# Shaping a nanobody against a DUF4279 protein

The target is a DUF4279 domain-containing protein from Eubacteriales. Its site consists of helical surfaces and a short loop, mixing hydrophobic and acidic side chains.

Target sequence: MHLIFDNDFDVHSITKQLGIAPTECKLRDETRMSPLTNKPIEGFWTLKTEEKEERDLGVVLNELIENISAKLPDIKKICDENGGTVVFDIIPFFDGDSKPALYFERDFLDIVNYLNATIQIDLYMR

Starting nanobody: QVQLQESGGGLVQPGGSLRLSCAASGFPFKFYEMRWYRQAPGEEREFVAFIGSFSRKTNYADSVKGRFTISRDNGKNTLYLQMNSLKPEDTAVYFCVATFGSEPESWGQGTQVTVSS

The predicted pose of the binder on its target:
């Protein structure tokens, strides 16, 4: 899950507000411009699950949900008040003949809708 | 608006069982953390049980562990407390409580449980 800010919001403050340690957190970089948007590189606050040999996406998503479910309204408030957006990035790894199942259950979709989030899928072959 | 209504209280003998219900409306129930609290006359409100949103995580006060079970049905917007092996010390008004992140708690009106010979 990424919280993304195209502004100078102090994304490090999110850790304290949520009481959740991020996997990665970086401020907006005003010294570097995106050639695609002609805007500074965006700030991030990111929470990832660990990489797993898990074939069931539902198990991985349920772990993420358990980590954030108590803080959903706080996440939404931070993003709504500070111009942030929520992205759920799904990163499946394929190892030839073994493929993970990709599906989304109602509870996850309800969270995506509540947060006004998007889902992104980044496929990798190994 | 958050609306919470407890039911299922009553008079029961020691060692008996009761099932409390809390009907919820006016909010997205599945997103809320839910708790049971109780209050005996002249005493402070005491935590009884917790059930998390989505995560289905549960936690209990030591005094009720192994006797009480919290559960929820998100399809019916209902919280439950199954109370077994009831003791006179369990006599109280029982409240359901809903929380959503850092927002103020929402409380039901309570239901009376009396455990007496």
């Amino acid at each position: 899950m990424h919280l993304i800010f195209d502004n100078d919001f102090d994304v490090h403050s999110i850790t304290k507000q949520l009481g959740i340690a991020p996997t990665e957190c970086k401020l907006r970089d005003e010294t570097r411009m995106s050639p695609l948007t002609n805007k500074p590189i965006e700030g991030f606050w990111t929470l990832k699950t660990e990489e797993k040999e898990e074939r069931d996406l539902g198990v991985v998503l349920n772990e993420l949900i358990e980590n954030i479910s108590a803080k959903l309204p706080d996440i939404k408030k931070i993003c709504d008040e500070n111009g942030g957006t929520v992205v759920f990035d799904i990163i499946p790894f394929f190892d030839g003949d073994s493929k993970p199942a990709l599906y989304f259950e109602r509870d996850f979709l309800d969270i995506v809708n509540y947060l006004n989030a998007t889902i992104q899928i980044d496929l990798y072959m190994r | 608006q958050v609306q919470l209504q407890e039911s299922g209280g009553g008079l029961v003998q020691p060692g008996g069982s009761l099932r409390l219900s809390c009907a919820a409306s006016g909010f997205p129930f599945k997103f809320y953390e839910m708790r049971w609290y109780r209050q005996a006359p002249g005493e402070e409100r005491e935590f009884v049980a917790f059930i998390g949103s989505f995560s289905r995580k549960t936690n209990y006060a030591d005094s009720v562990k192994g006797r009480f079970t919290i559960s929820r049905d998100n399809g019916k917007n209902t919280l439950y407390l199954q109370m077994n092996s009831l003791k006179p010390e369990d006599t109280a008004v029982y409240f359901c409580v809903a929380t959503f992140g850092s927002e103020p708690e929402s409380w039901g009106q309570g239901t009376q449980v009396t455990v007496s010979s």

All structures and binding outcomes here come from computation, not measurement. Numbering runs sequentially along each chain rather than following an antibody scheme. Mutations are always in the nanobody, whose binding loops are CDR1, CDR2 and CDR3. Each mutant is compared with its parent, the best design so far.

## The CDR loops and the target surface

Problem: S55 makes no steady contact, while F100 rests on target P73 and Y114. What do S55A and F100L do?

Solution: Predicted binding is weaker, and no reliable pose emerges. Leucine may cover this patch less well than the ring, though S55A could also contribute.

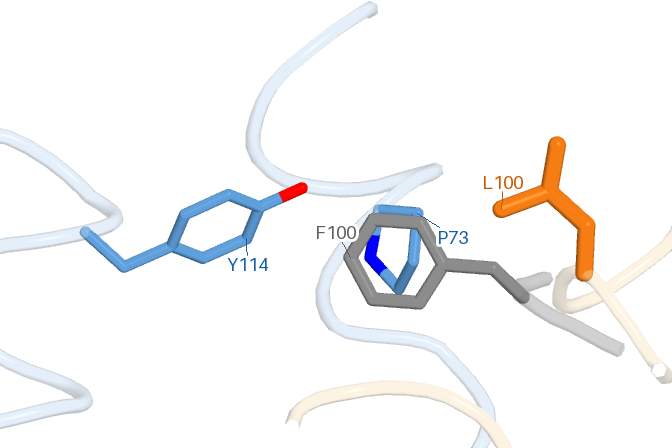
F100L beside target P73 and Y114, with the old side chain gray, the new one orange and target residues blue. The close-ups each come from a single predicted structure, whose polar contacts are dashed; the text follows the consensus of the predictions, so the two can differ.

Problem: S53 grazes target S69 and A70, and F54 lies against target L72, D107 and I111. How do S53Q and F54M fare?

Solution: The mutant ranks lower, with its placement uncertain. Flexible methionine may be a poor substitute for a flat ring.

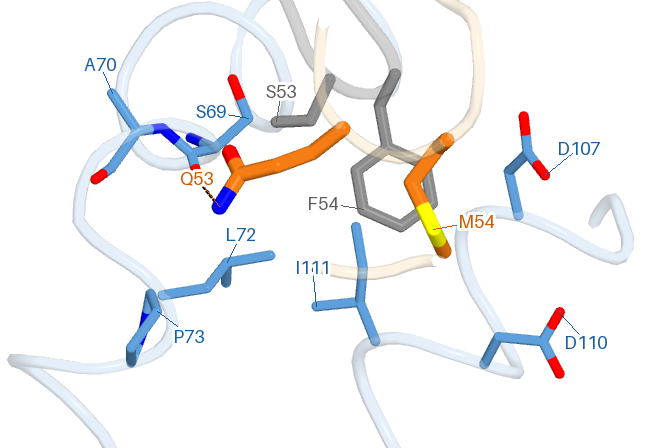
F54M and S53Q near target S69, A70, L72, D107 and I111.

Problem: F31 meets target L72, D110 and Y114, F100 meets target P73 and Y114, and G101 skims target A70, P73 and D74. What follows from F31N, F100Y and G101L?

Solution: The predicted effect is strongly negative, leaving no dependable pose. Lost hydrophobic packing at 31 or crowding at 101 could be responsible.

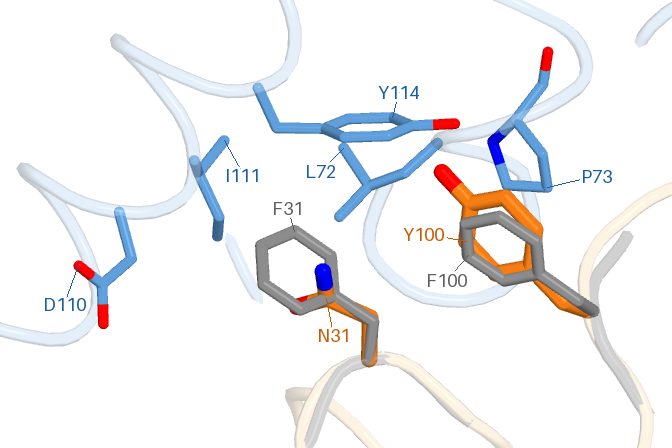
F31N and F100Y laid onto the parent's pose, near target L72, P73, D110 and Y114.

Problem: E33 brushes target A70, F100 covers target P73 and Y114, and S102 hydrogen-bonds to target D74. What about E33D, F100V and S102D?

Solution: This mutant ranks higher and becomes the parent. D33 packs against target A70 and V100 against target K71, P73 and D74, while D102 has no steady partner. Nanobody P28 and Y32 gain contact with target Y114 and P73, respectively. Nanobody K30 loses its salt bridge to target D107, and nanobody F31 leaves target L72. Compact valine may let the loops settle differently, but no mutation can be credited alone.

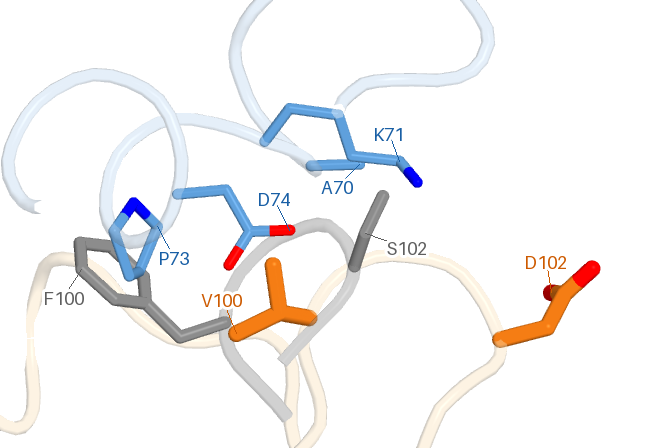
F100V and S102D near target A70, K71, P73 and D74, with the old binder laid onto the new pose.

## Around CDR2

Problem: F54 contacts target L72, D107 and I111, and V100 contacts target K71, P73 and D74. How do F54Y and V100N compare?

Solution: Predicted binding is much weaker, with no trustworthy pose. Both mutations add polar groups, which may be costly to bury.

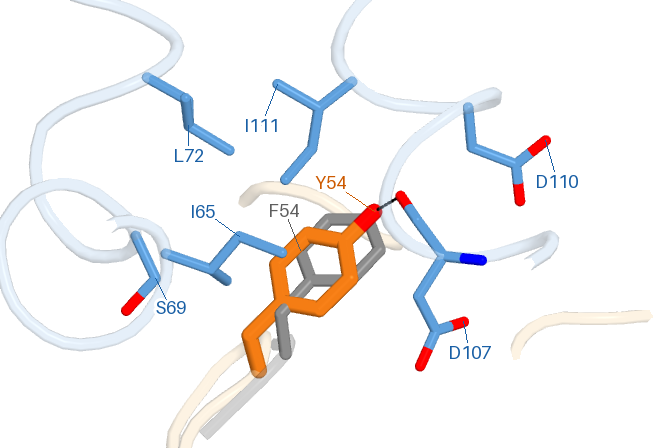
F54Y among target I65, L72, D107 and I111.

Problem: Y32 leans on target P73, S55 grazes target E66 and S69, and K57 just reaches that same E66. What happens with Y32I, S55N and K57T?

Solution: The mutant ranks far lower. I32 still touches target P73, but N55 and T57 lack steady contacts. Nanobody V100 loses target K71 and D74, G101 loses a backbone hydrogen bond to target A70, and D102 approaches the like-charged target D74. This CDR3 disturbance probably outweighs new packing by nanobody F31 on target L72 and R56 on target I65.

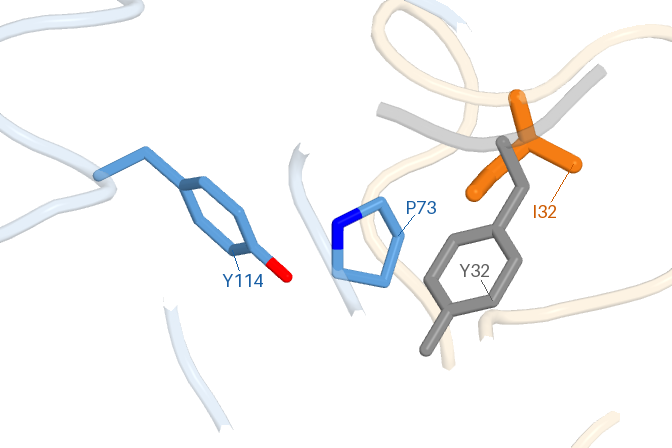
Y32I beside target P73 and Y114.

Problem: S53 lightly touches target S69, and R56 forms a salt bridge with target D107. What do S53T and R56K bring?

Solution: Predicted binding is stronger, and both mutations carry forward into the new parent. K56 keeps the salt bridge, as suits a positive side chain facing aspartate, while T53 makes no steady contact. These contacts do not explain the gain.

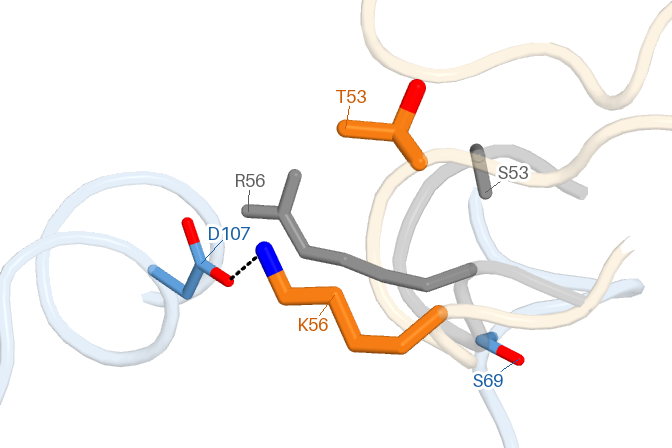
R56K and S53T with target S69 and D107.

## The target loop and neighboring hydrophobic patch

Problem: Y32 rests on target P73, D33 skims target S69 and A70, and G101 hydrogen-bonds to target A70, backbone to backbone. How do Y32L, D33N and G101S fare?

Solution: Together they are predicted to be very harmful, and the pose is unresolved. Glycine may allow a backbone shape that serine resists.

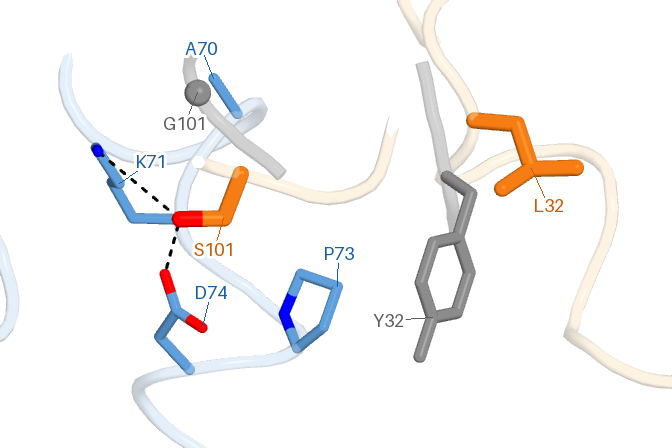
G101S and Y32L near target A70, K71, P73 and D74.

Problem: F31 touches target D110 and Y114, Y32 touches target P73, and F54 touches target L72, D107 and I111. What results from F31A, Y32K and F54I?

Solution: The mutant ranks far lower and cannot be placed reliably. Removing these rings probably strips away much of the packing surface.

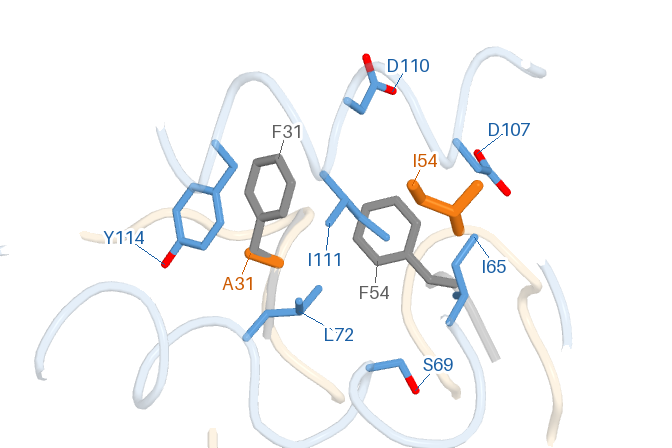
F54I and F31A laid onto the parent's pose, near target L72, D110, I111 and Y114.

Problem: F54 sits against target L72, D107 and I111, and V100 against target K71, P73 and D74. What about F54W and V100E?

Solution: The predicted effect is strongly negative, without a credible pose. Tryptophan may be too bulky, and glutamate may repel target D74.

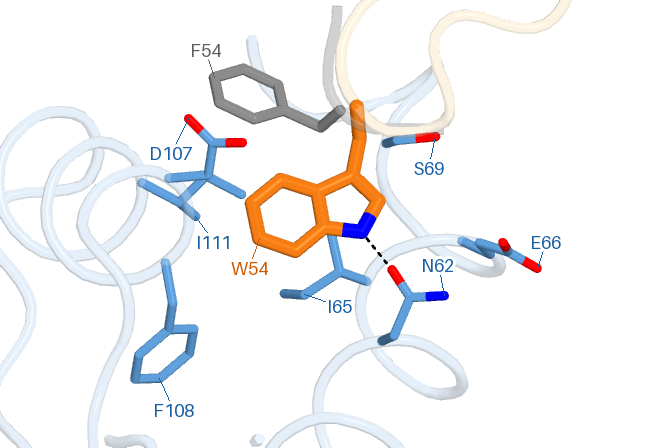
F54W near target I65, S69, D107, F108 and I111.

Problem: P28 lies on target Y114, and V100 on target K71, P73 and D74. What happens when P28R accompanies V100F?

Solution: Predicted binding is far weaker, and the new contacts are uncertain. The starting design accommodates F100, so the trouble may be arginine, or a ring that no longer suits the adjusted interface.

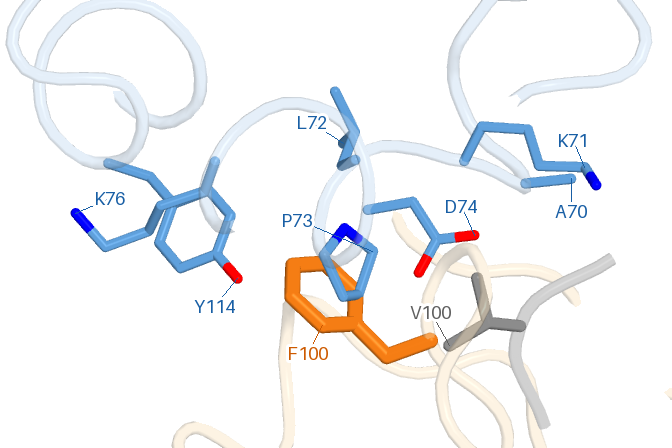
V100F laid onto the parent's pose, near target K71, P73, D74 and Y114.

Problem: With F54 on the target's L72, D107 and I111 patch and V100 on its K71, P73 and D74 patch, what do F54Y and V100D do?

Solution: The pair ranks far lower and yields no clear pose. Aspartate beside target D74 is plausibly unfavorable, but tyrosine's share cannot be separated.

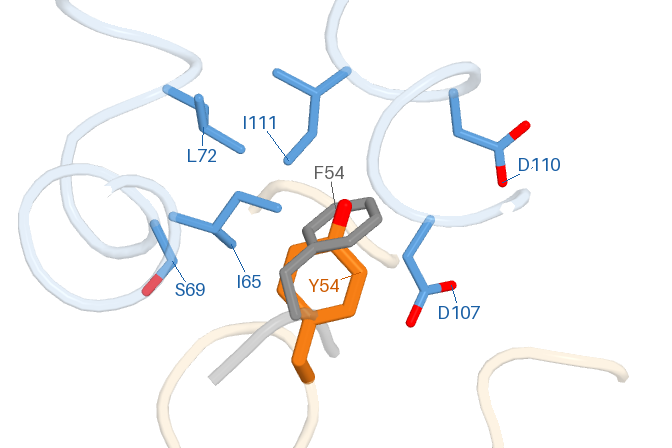
F54Y beside target S69, L72, D107 and I111.

## Target Y114 and the acidic side chains

Problem: P28 contacts target Y114, while K56 pairs with target D107. How do P28V and K56Y compare?

Solution: They are predicted to be very harmful, with no settled pose. Unlike arginine or lysine, tyrosine cannot supply the salt bridge, which may explain part of the loss.

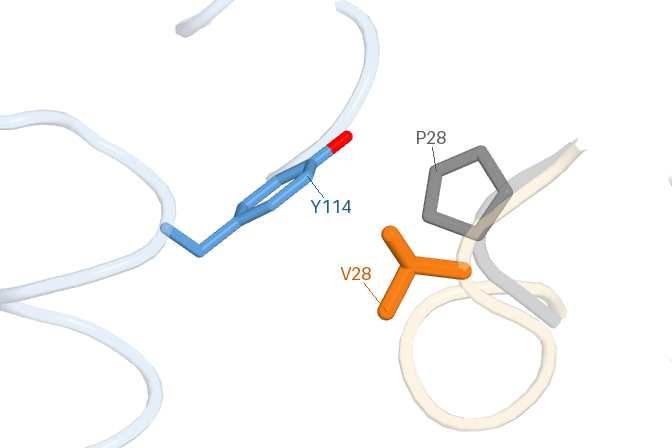
P28V beside target Y114.

Problem: F31 meets target D110 and Y114, Y32 meets target P73, and S55 brushes target S69. What follows from F31A, Y32P and S55W?

Solution: Predicted binding is much weaker, and placement is unreliable. CDR1 may suffer from losing its rings, and proline could also distort it.

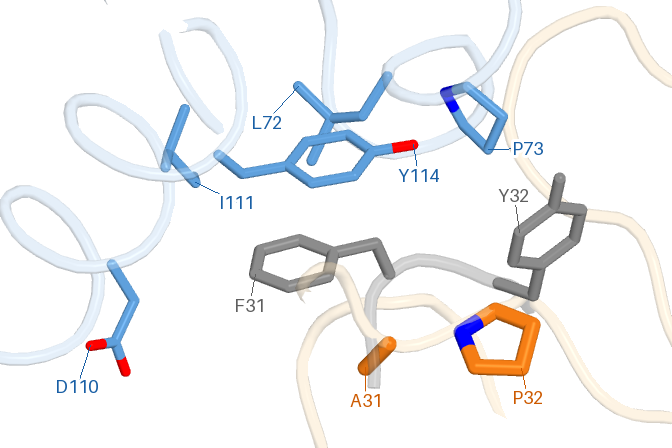
F31A and Y32P laid onto the parent's pose, near target P73, D110 and Y114.

Problem: S55 grazes target S69, and in this parent K57 forms a salt bridge with target E66. What do S55H and K57R do?

Solution: The mutant ranks far lower. Yet H55 packs against target E66 and hydrogen-bonds to its backbone, R57 keeps the salt bridge, and nanobody F31 gains target I111. The contacts leave this loss unexplained.

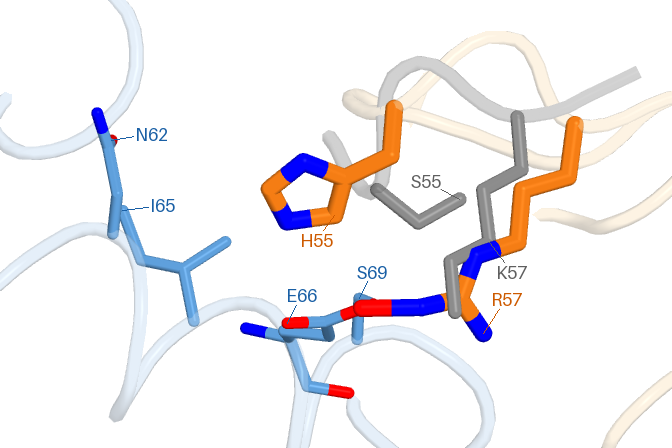
S55H and K57R near target N62, I65, E66 and S69.

## Packing around target L72 and P73

Problem: S55 only skims target S69, whereas V100 nestles against target K71, P73 and D74. How do S55T and V100P fare?

Solution: The predicted effect is strongly negative, and no firm pose appears. Proline resembles valine in size but restricts the backbone, perhaps disturbing the hydrogen bond of neighboring G101.

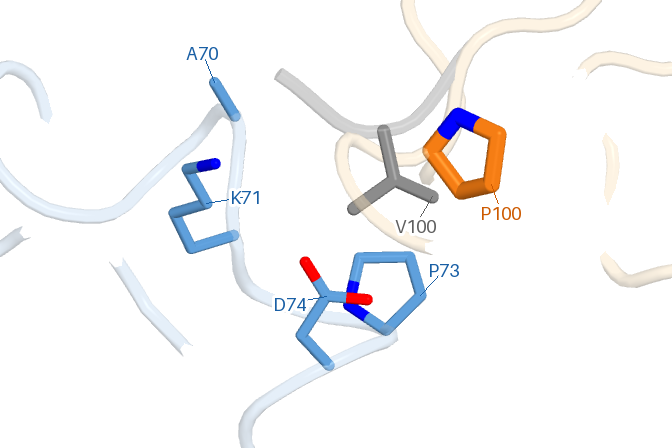
V100P near target A70, K71, P73 and D74.

Problem: P28 touches target Y114, F31 touches target D110 and Y114, and F54 touches target L72, D107 and I111. What about P28G, F31Y and F54A?

Solution: Predicted binding is far weaker, with the pose in doubt. Glycine and alanine probably give up useful packing, and the added hydroxyl's role is unknown.

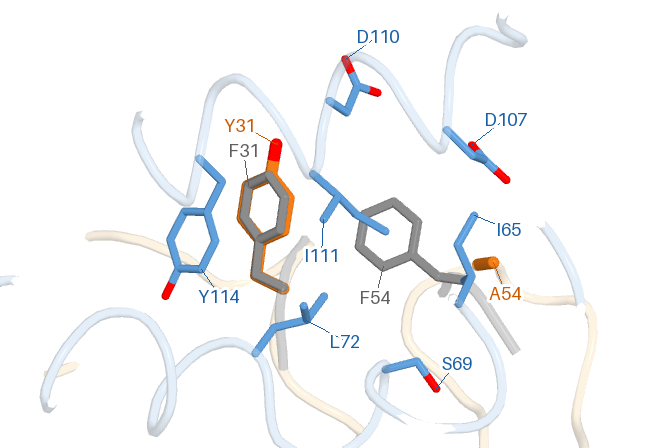
F31Y and F54A laid onto the parent's pose, near target L72, D110, I111 and Y114.

## What this target wants

The best design carries E33D, S53T, R56K, F100V and S102D. It ranks far higher than the start, and its predicted interface is moderately confident.

Final nanobody: QVQLQESGGGLVQPGGSLRLSCAASGFPFKFYDMRWYRQAPGEEREFVAFIGTFSKKTNYADSVKGRFTISRDNGKNTLYLQMNSLKPEDTAVYFCVATVGDEPESWGQGTQVTVSS

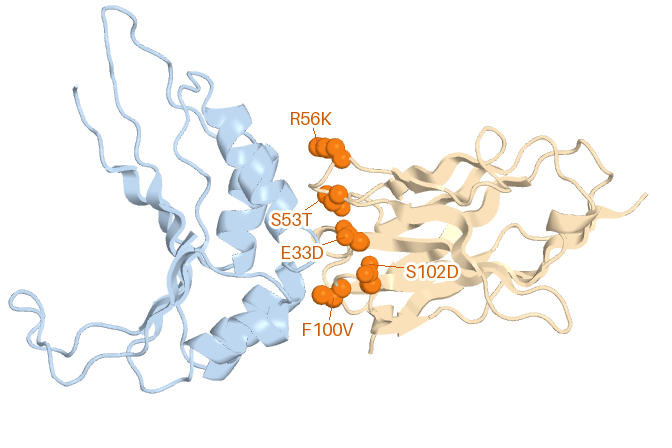
The final complex, with the target pale blue, the binder pale orange and side chains that differ from the start as orange spheres.

The predictions favor phenylalanine at nanobody position 54, against target L72, D107 and I111. In CDR1 they favor rings: P28 and F31 on target Y114, and Y32 on target P73. In CDR3 they favor compact, nonpolar V100 against target K71, P73 and D74, followed by G101 bonding to the backbone of target A70. Positive side chains complete the modelled interface, with nanobody K30, K56 and K57 pairing with target D110, D107 and E66, respectively.

The predictions disfavor combinations that replace the aromatic residues at 31, 32 or 54, put a polar residue or proline at 100, enlarge G101 or remove the charge at 56. Every mutant altering S55 also ranks lower, even one that adds contacts. Because the mutations always come in groups, each single-position preference remains an inference.